# Nanobody substitutions against ribonuclease VapC12

The target was ribonuclease VapC12 from Actinomycetes.

Target sequence: MIVLDASAAVELMLTTPAGAAVARRLRGETVHAPAHFDVEVIGAIRQAVVRQLISDHEGLVVVVNFLSLPVRRWPLKPFTQRAYQLRSTHTVADGAYVALAEGLGVPLITCDGRLAQSHGHNAEIELVA

Starting nanobody, numbered sequentially along the chain: QVQLVESGGGSVQAGGSLRLSCAASGRTSSIFAMAWFRQAPGKERENVAVIIISDGSAYYAESVKGRFTISRDNAKNTVYLQMNSLKPEDTAVYYCAALLIPILYLENEDFYDYWGQGTQVTVSS

The two are predicted to dock like this:
């Protein structure tokens, strides 16, 4: 059981070298994310198209494929107080991932080095590169 | 866990046909796509064909387009590769593989979690 953030999910969906490492880490795991995960992933796919890392057509394909990714989504409300408590070192969005990982007692998988090196919380954060 | 068993390999004359089968067992409902890869002696393994399990969409390497057809029988959890107009350069070990994650570039072998043991296909002149 793991929590997956948007950075790792985007690397996975876009078939990057870091995404291959994420795929190996996820083998045999149930994947969890807070409810804003979907908006963050779709926004990152849009940005990849804007930056011409993938084509318009590829962006549409990735969005459809993302709907098939087996992830359990969690409502944000139970984690909002904890996410706010983390505000001095994390965005509220990142704090929700940390709060979910703390609440489940499981690792948070990320490709974001800043998040992986963060402090002031009780989550185990694993950087995958 | 997913287990994959290939069958149908063998020797055939150039211009002939073979049909490969890949039976999947275990947690087959988790499979997004199944694919055939092949490796000729001294060469890197390459994608041959991919099929999306949910809708049957199929993708092919340029070297096999028009000659090979990938298909599925979801009731039997089995994928087939019909290989027609075989050439000596099609000689390889053919591997079935299963993809759980709906990645953009389906030919990238690094993302395939489960692999069969392979079946030899030999095409003689």

All structures and outcomes described here were predicted by computation, and none was measured.

## Variant 1

Ile103 to Gln and Phe111 to Arg, both in the nanobody's CDR3, gave a large predicted loss, and the starting design remained the current lead. Ile103 had rested against the target's Thr15, while the Phe111 ring covered target Leu12, Thr15, Gly19, Ala20 and Ala23. That largely nonpolar patch offers little to a charged arginine, but the variant could not be placed reliably, and either substitution may have been responsible.

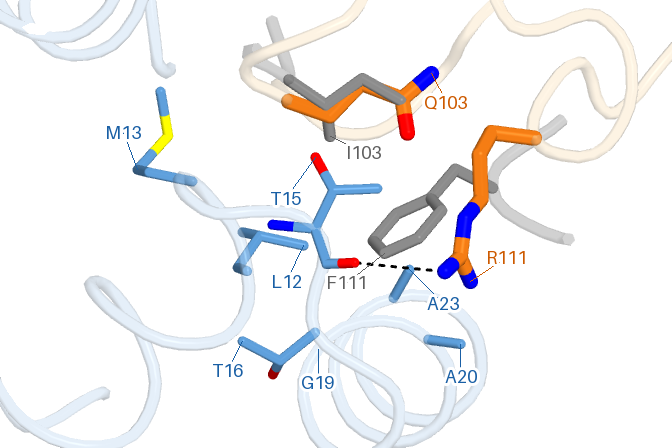
Ile103 to Gln and Phe111 to Arg near target Leu12, Thr15 and Ala20, with old side chains gray, new ones orange and target residues blue. Here and below, any dashes link polar atoms that lie close in one sampled model; the text goes by what most predictions agree on, which may be fewer bonds.

## Variant 2

Tyr105 to Arg with Phe111 to Val was predicted to be very harmful. In CDR3, Tyr105 had lain against the target's Thr15 and Glu58 and hydrogen-bonded to both, using its backbone for Thr15. Arginine might in principle pair with Glu58, but no dependable binding mode emerged. Removing both aromatic rings probably cost too much contact surface, and the pair was dropped.

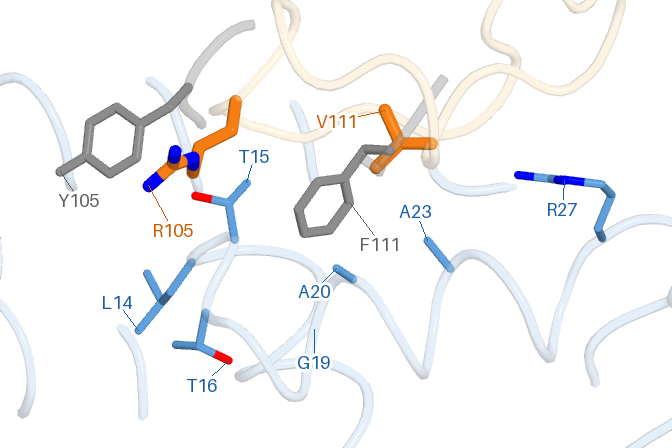
Phe111 to Val and Tyr105 to Arg, shown with target Leu14, Thr15, Ala20 and Ala23.

## Variant 3

With Pro102 to Leu and Phe111 to Trp, the modelled interaction got much weaker, so neither was kept. The CDR3 proline had touched target Met13, Asn65, Ser68 and Leu69. Leucine would free a backbone that proline restrains, and tryptophan might be too large for the phenylalanine's site. The complex was too uncertain to test either idea.

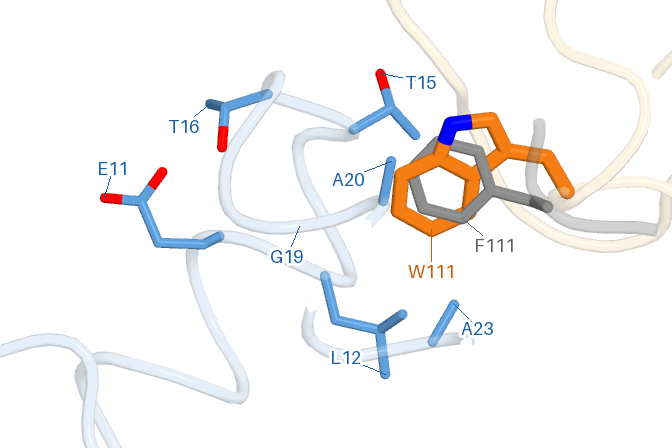
Phe111 to Trp beside target Leu12, Thr15, Gly19 and Ala23.

## Variant 4

Ser57 to Ile and Ile103 to Val produced a predicted gain, and this variant became the current lead. Position 57, in CDR2, made no lasting contact with the target before or after. Val103 kept the contact with target Thr15 and added Leu12, a suitable partner for a small hydrophobic side chain. The backbone hydrogen bond to target Asn65 passed from binder residue 103 to Pro102. This suggests a slight reseating of the loop, although the gain could not be assigned to either substitution.

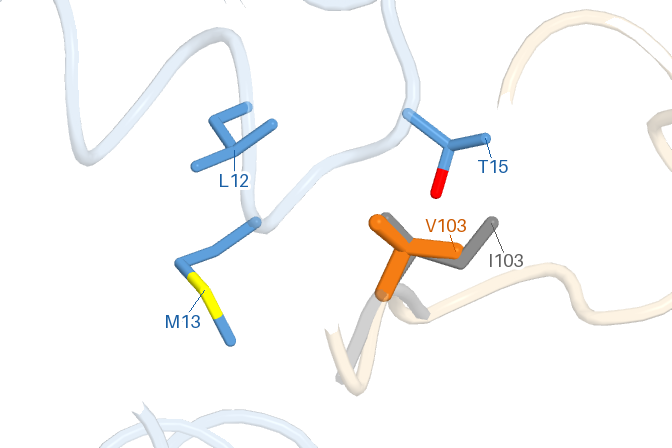
Ile103 to Val next to target Leu12, Met13 and Thr15.

## Variant 5

Tyr105 to Gln and Asp110 to Val were together expected to reduce affinity sharply, and were discarded. Asp110, in CDR3, had only grazed target Ala20 and Arg27, whereas Tyr105 had been closely engaged with Thr15 and Glu58. Glutamine can donate hydrogen bonds but lacks the ring's broad face, making it the likelier culprit. The model gave no trustworthy arrangement to confirm this.

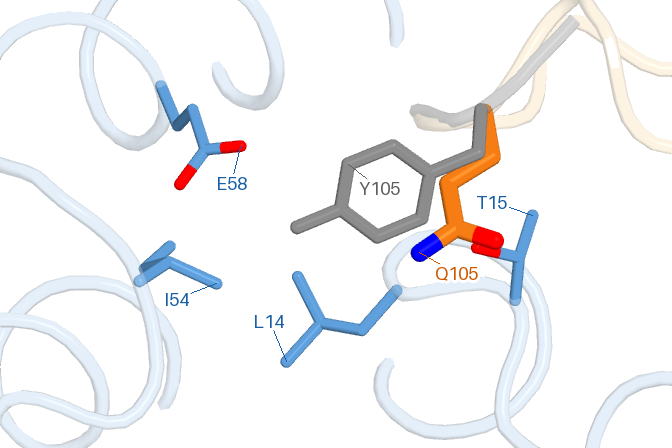
Tyr105 to Gln among target Leu14, Thr15, Ile54 and Glu58.

## Variant 6

A large predicted loss followed Ile101 to Val and Phe111 to Lys, leaving the current lead unchanged. Both original CDR3 side chains had leaned on the target's helical residues Leu12 and Ala23. Shortening one and charging the other plausibly stripped hydrophobic cover from the same patch, though the variant's own contacts could not be established.

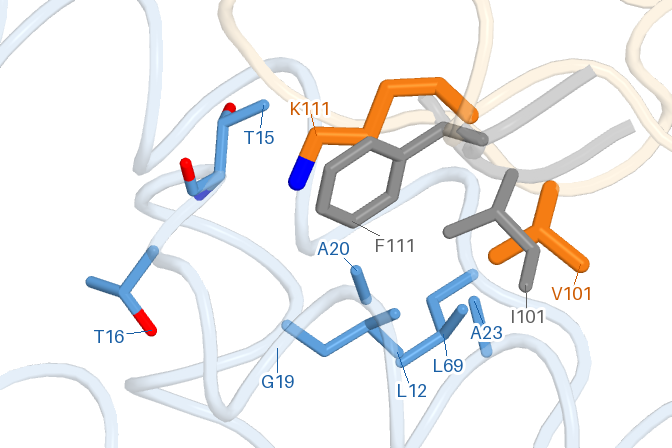
Phe111 to Lys and Ile101 to Val, laid onto the earlier design's pose near target Leu12, Ala20 and Ala23.

## Variant 7

Val103 to Ile with Tyr105 to Arg made the modelled interaction far weaker and was set aside. Arg105 retained the backbone hydrogen bond and contact with target Thr15, but formed no salt bridge with Glu58 and lost the tyrosine's interactions there. Ile103 only brushed the surface, binder Pro102 lost its hydrogen bond to target Asn65, and binder Leu104 left target Val61. Since the starting design had accommodated Ile103, arginine was the more probable cause of this loosening.

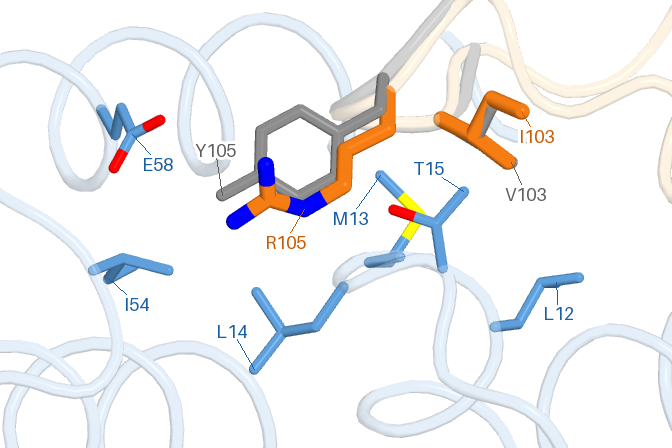
Tyr105 to Arg and Val103 to Ile, with target Leu12, Thr15 and Glu58.

## Variant 8

Val103 to Ser and Asp110 to Glu were predicted to be strongly harmful and were not adopted. The change at 110 preserved the charge of a peripheral residue, while serine removed the hydrophobic group that had met target Leu12 and Thr15. That points tentatively to position 103, as the nanobody had no well-defined placement to inspect.

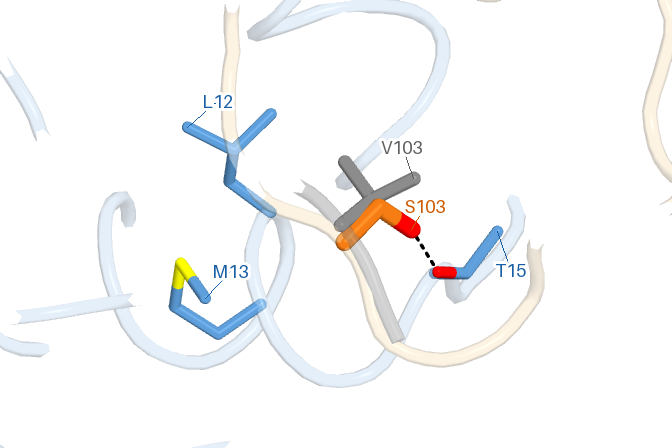
Val103 to Ser facing target Leu12, Met13 and Thr15.

## Variant 9

Combining Pro102 to Ser with Leu104 to Trp was expected to reduce affinity greatly, so the current lead stood. Leu104 had been central to the CDR3 interface: its backbone hydrogen-bonded to target Met13 and Thr15, and it nestled among Leu14, Glu58, Val61 and Val62. A bulky indole may not fit there, and serine may have relaxed the neighbouring backbone. No convincing complex was obtained.

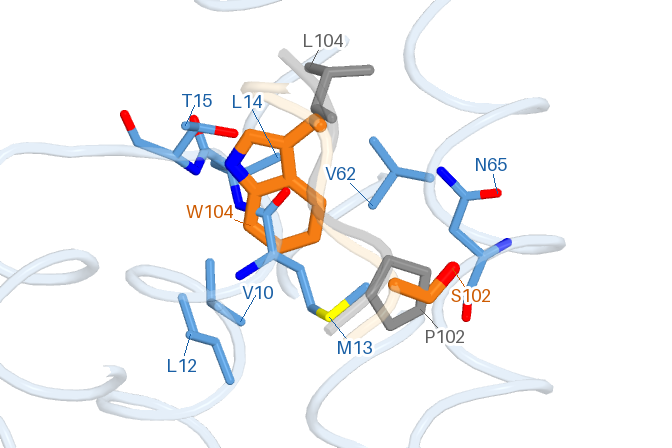
Leu104 to Trp and Pro102 to Ser, superimposed on the earlier design's pose beside target Met13, Leu14, Val62 and Asn65.

## Variant 10

Ile101 to Trp and Val103 to Ile were predicted to be helpful, and both passed into the new current lead. Trp101 kept the contacts with target Leu12 and Ala23 and extended to Leu26 and Pro70. Ile103 held on to Leu12 and Thr15 and took back the Asn65 backbone hydrogen bond from binder Pro102, while binder Phe111 lost touch with target Ala23. The indole's wider hydrophobic reach is an attractive explanation, though it was not tested alone.

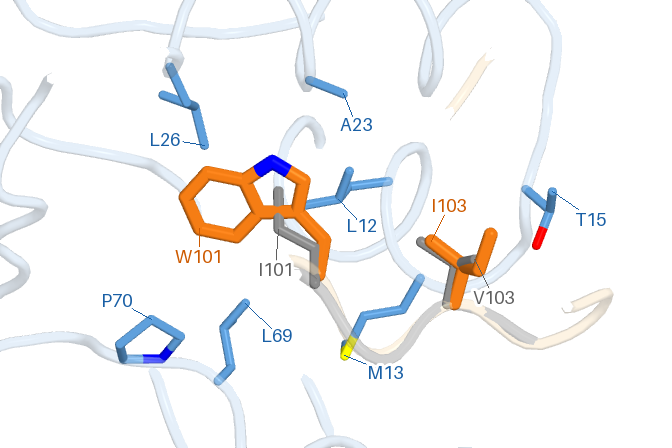
Ile101 to Trp and Val103 to Ile, with target Leu12, Thr15, Ala23, Leu26 and Pro70.

## Variant 11

Leu100 to Phe and Asn108 to Ser, both in CDR3, were predicted to be harmless but brought no advantage, and were not retained. Phe100 came fleetingly near target Pro70, where leucine had made no persistent contact. Ser108 only skimmed target Thr15, against which the longer asparagine had rested. Either both changes mattered little or their effects cancelled.

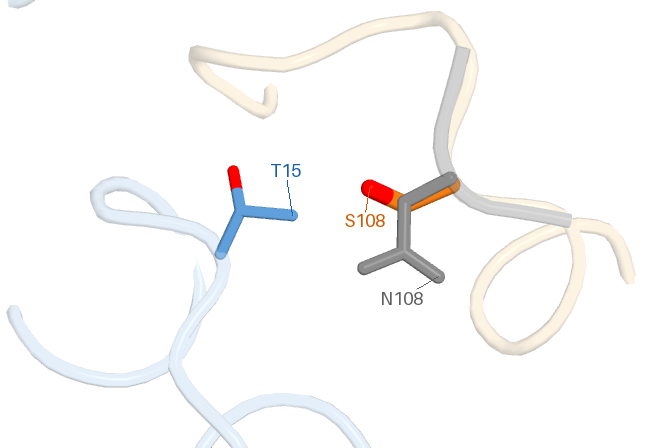
Asn108 to Ser alongside target Thr15.

## Variant 12

Phe32 to Tyr with Leu100 to Phe was expected to enhance affinity, and this variant took over as the current lead. In CDR1, Tyr32 met target Ser68 just as phenylalanine had, with no new hydrogen bond from its hydroxyl. Phe100 made no sustained target contact, but its neighbour Trp101 now reached Val31 on a target strand. An indirect adjustment of CDR3 is possible, since the substituted residues' own contacts did not explain the gain.

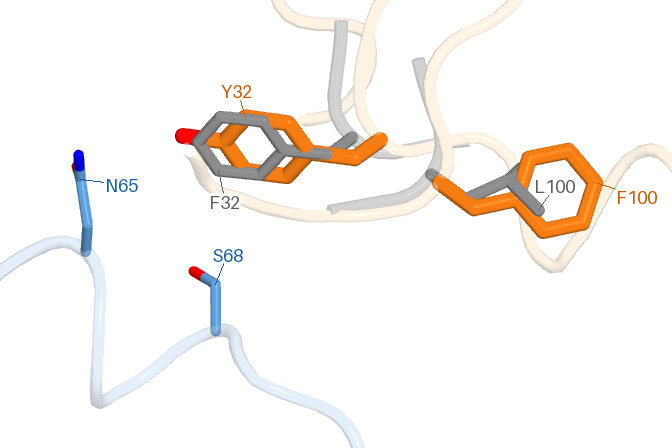
Phe32 to Tyr and Leu100 to Phe, shown with target Asn65 and Ser68.

## Variant 13

The modelled interaction became much weaker with Leu104 to Val and Tyr105 to Trp, and the pair was rejected. Val104 touched target Val61, Val62 and Asn65 but lacked leucine's backbone hydrogen bonds to Met13 and Thr15. Trp105 lay against target Leu14, Ile54, Glu58 and Val62, having lost the tyrosine's hydrogen bonds to Thr15 and Glu58. Binder Tyr32, Trp101 and Ile103 also shed contacts. The loop appeared to have slipped, and the new hydrophobic contacts evidently did not compensate.

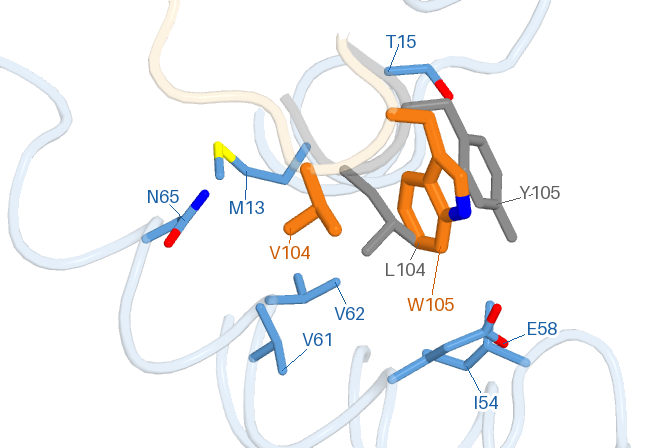
Leu104 to Val and Tyr105 to Trp amid target Met13, Thr15, Ile54, Glu58 and Val62.

## Variant 14

Asp110 to Tyr and Asp113 to Trp led to a large predicted loss and went no further. Asp110 had made only a glancing contact with target Ala20, but Asp113, also in CDR3, had formed a salt bridge with the target's loop residue Arg27. Tryptophan cannot supply that charge. Losing it, or adding two bulky rings, may explain why the model could not settle on a complex.

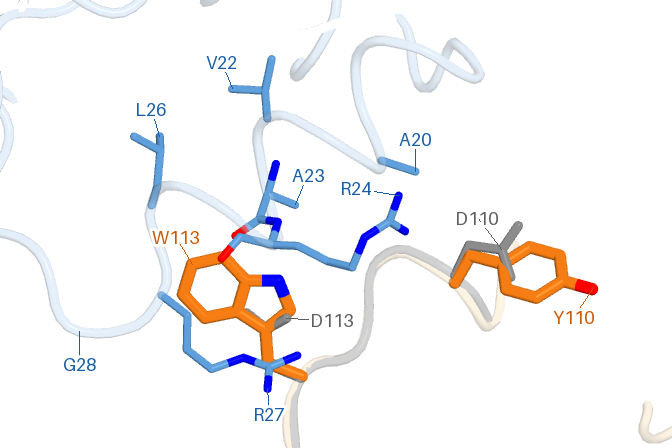
Asp113 to Trp and Asp110 to Tyr, overlaid on the earlier design's pose near target Ala20, Arg24 and Arg27.

## Variant 15

Pro102 to Ile with Phe111 to Leu was predicted to be very harmful, and the current lead was kept. Pro102 had sat against target Asn65, Ser68 and Leu69, and Phe111 over Leu12, Thr15, Gly19 and Ala20. Both replacements were hydrophobic, yet the binding mode became uncertain. Shape therefore seemed to matter, whether proline's constrained ring, phenylalanine's flat face or both.

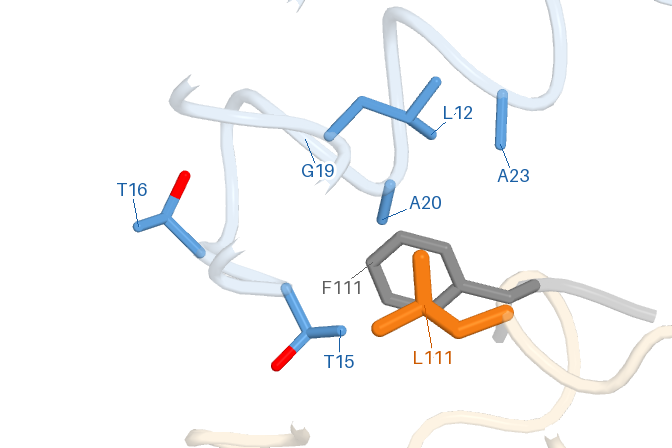
Phe111 to Leu over target Leu12, Thr15, Gly19 and Ala20.

## Variant 16

Trp101 to Tyr and Ile103 to Leu were expected to reduce affinity substantially and were not carried forward. Tyr101 still touched target Leu12 and Ala23 but no longer reached Leu26, Val31, Leu69 or Pro70. Leu103 reproduced the isoleucine's contacts, which makes the smaller ring at 101 the stronger suspect. Elsewhere, binder Tyr32 left target Ser68, and target Thr15 lost both its hydrogen bond with binder Leu104 and its contact with binder Asn108.

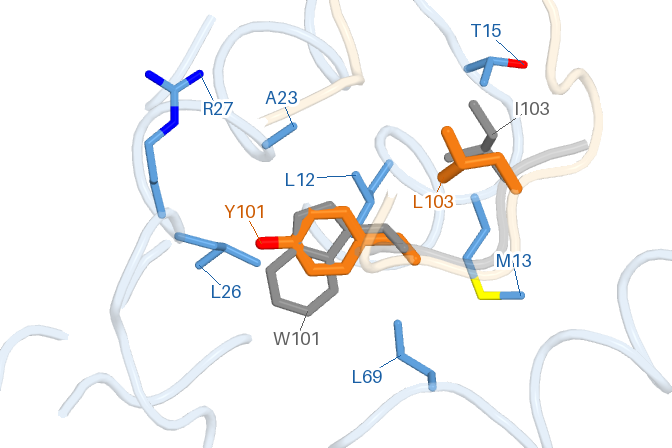
Trp101 to Tyr and Ile103 to Leu, with target Leu12, Thr15, Ala23, Leu26 and Leu69.

## Variant 17

Leu104 to Ile and Asp113 to Thr gave a large predicted loss, so the current lead stayed in place. Ile104 preserved the backbone pairing with target Met13 but lost the Thr15 hydrogen bond and the Val61 contact, perhaps because it branches closer to the backbone. Thr113 still touched target Arg27 but could not form a salt bridge. Binder Ile103 and Tyr105 also lost packing against target Thr15 and Glu58, respectively. Either substitution could have contributed.

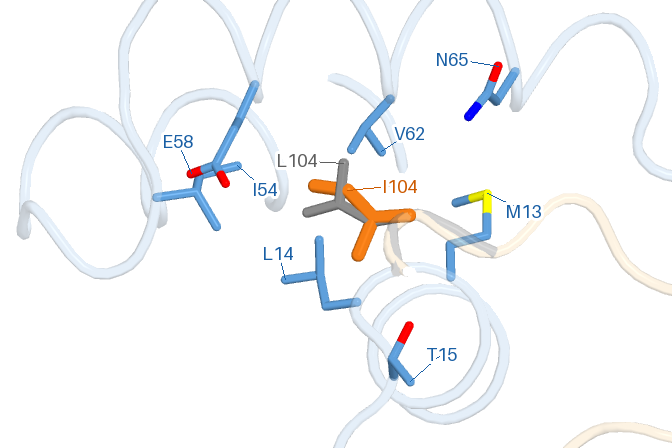
Leu104 to Ile among target Met13, Leu14, Thr15, Glu58 and Val62.

## The final design and what the target favors

The best design was variant 12, with a confidently modelled interface and a large predicted gain over the start. It carried Phe32 to Tyr, Ser57 to Ile, Leu100 to Phe and Ile101 to Trp, with position 103 back at isoleucine.

Final sequence: QVQLVESGGGSVQAGGSLRLSCAASGRTSSIYAMAWFRQAPGKERENVAVIIISDGIAYYAESVKGRFTISRDNAKNTVYLQMNSLKPEDTAVYYCAALFWPILYLENEDFYDYWGQGTQVTVSS

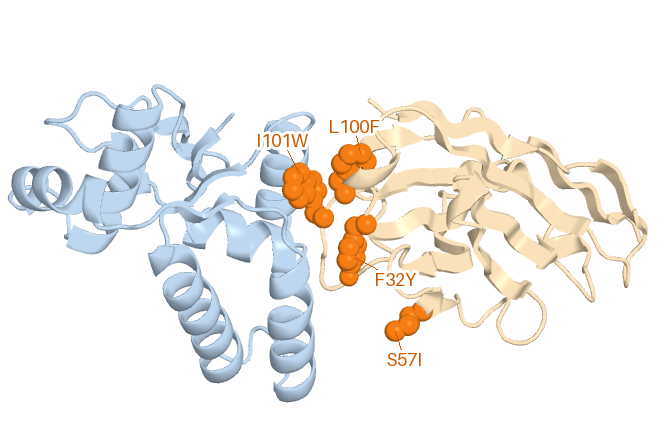
The whole final complex, with the target pale blue, the binder pale orange and the side chains that differ from the start as orange spheres.

Every variant changed two residues, so preferences at single positions remain inferences. The predictions favor an interface carried by CDR3. They favor tryptophan at binder position 101, spanning the target's hydrophobic surface from Leu12 and Ala23 to Leu26, Val31, Leu69 and Pro70, followed by proline at 102 and isoleucine or valine at 103. Leu104 and Tyr105 hold the backbone hydrogen bonds to target Met13 and Thr15, with the leucine against Val61 and Val62 and the tyrosine bonded to Glu58.

Further along, the predictions favor phenylalanine at 111 over target Gly19 and Ala20, and aspartate at 113 opposite Arg27, which binder Tyr114 also touches. An aromatic residue at 32 meets target Ser68, while positions 57, 100 and 108 appear more tolerant.

The changes to avoid are polar side chains at 103, charges at 111, loss of the acid at 113, and replacement of Pro102, Leu104, Tyr105 or Phe111. Even when the replacements were chemically similar, every variant altering one of those four residues was predicted to bind far more weakly.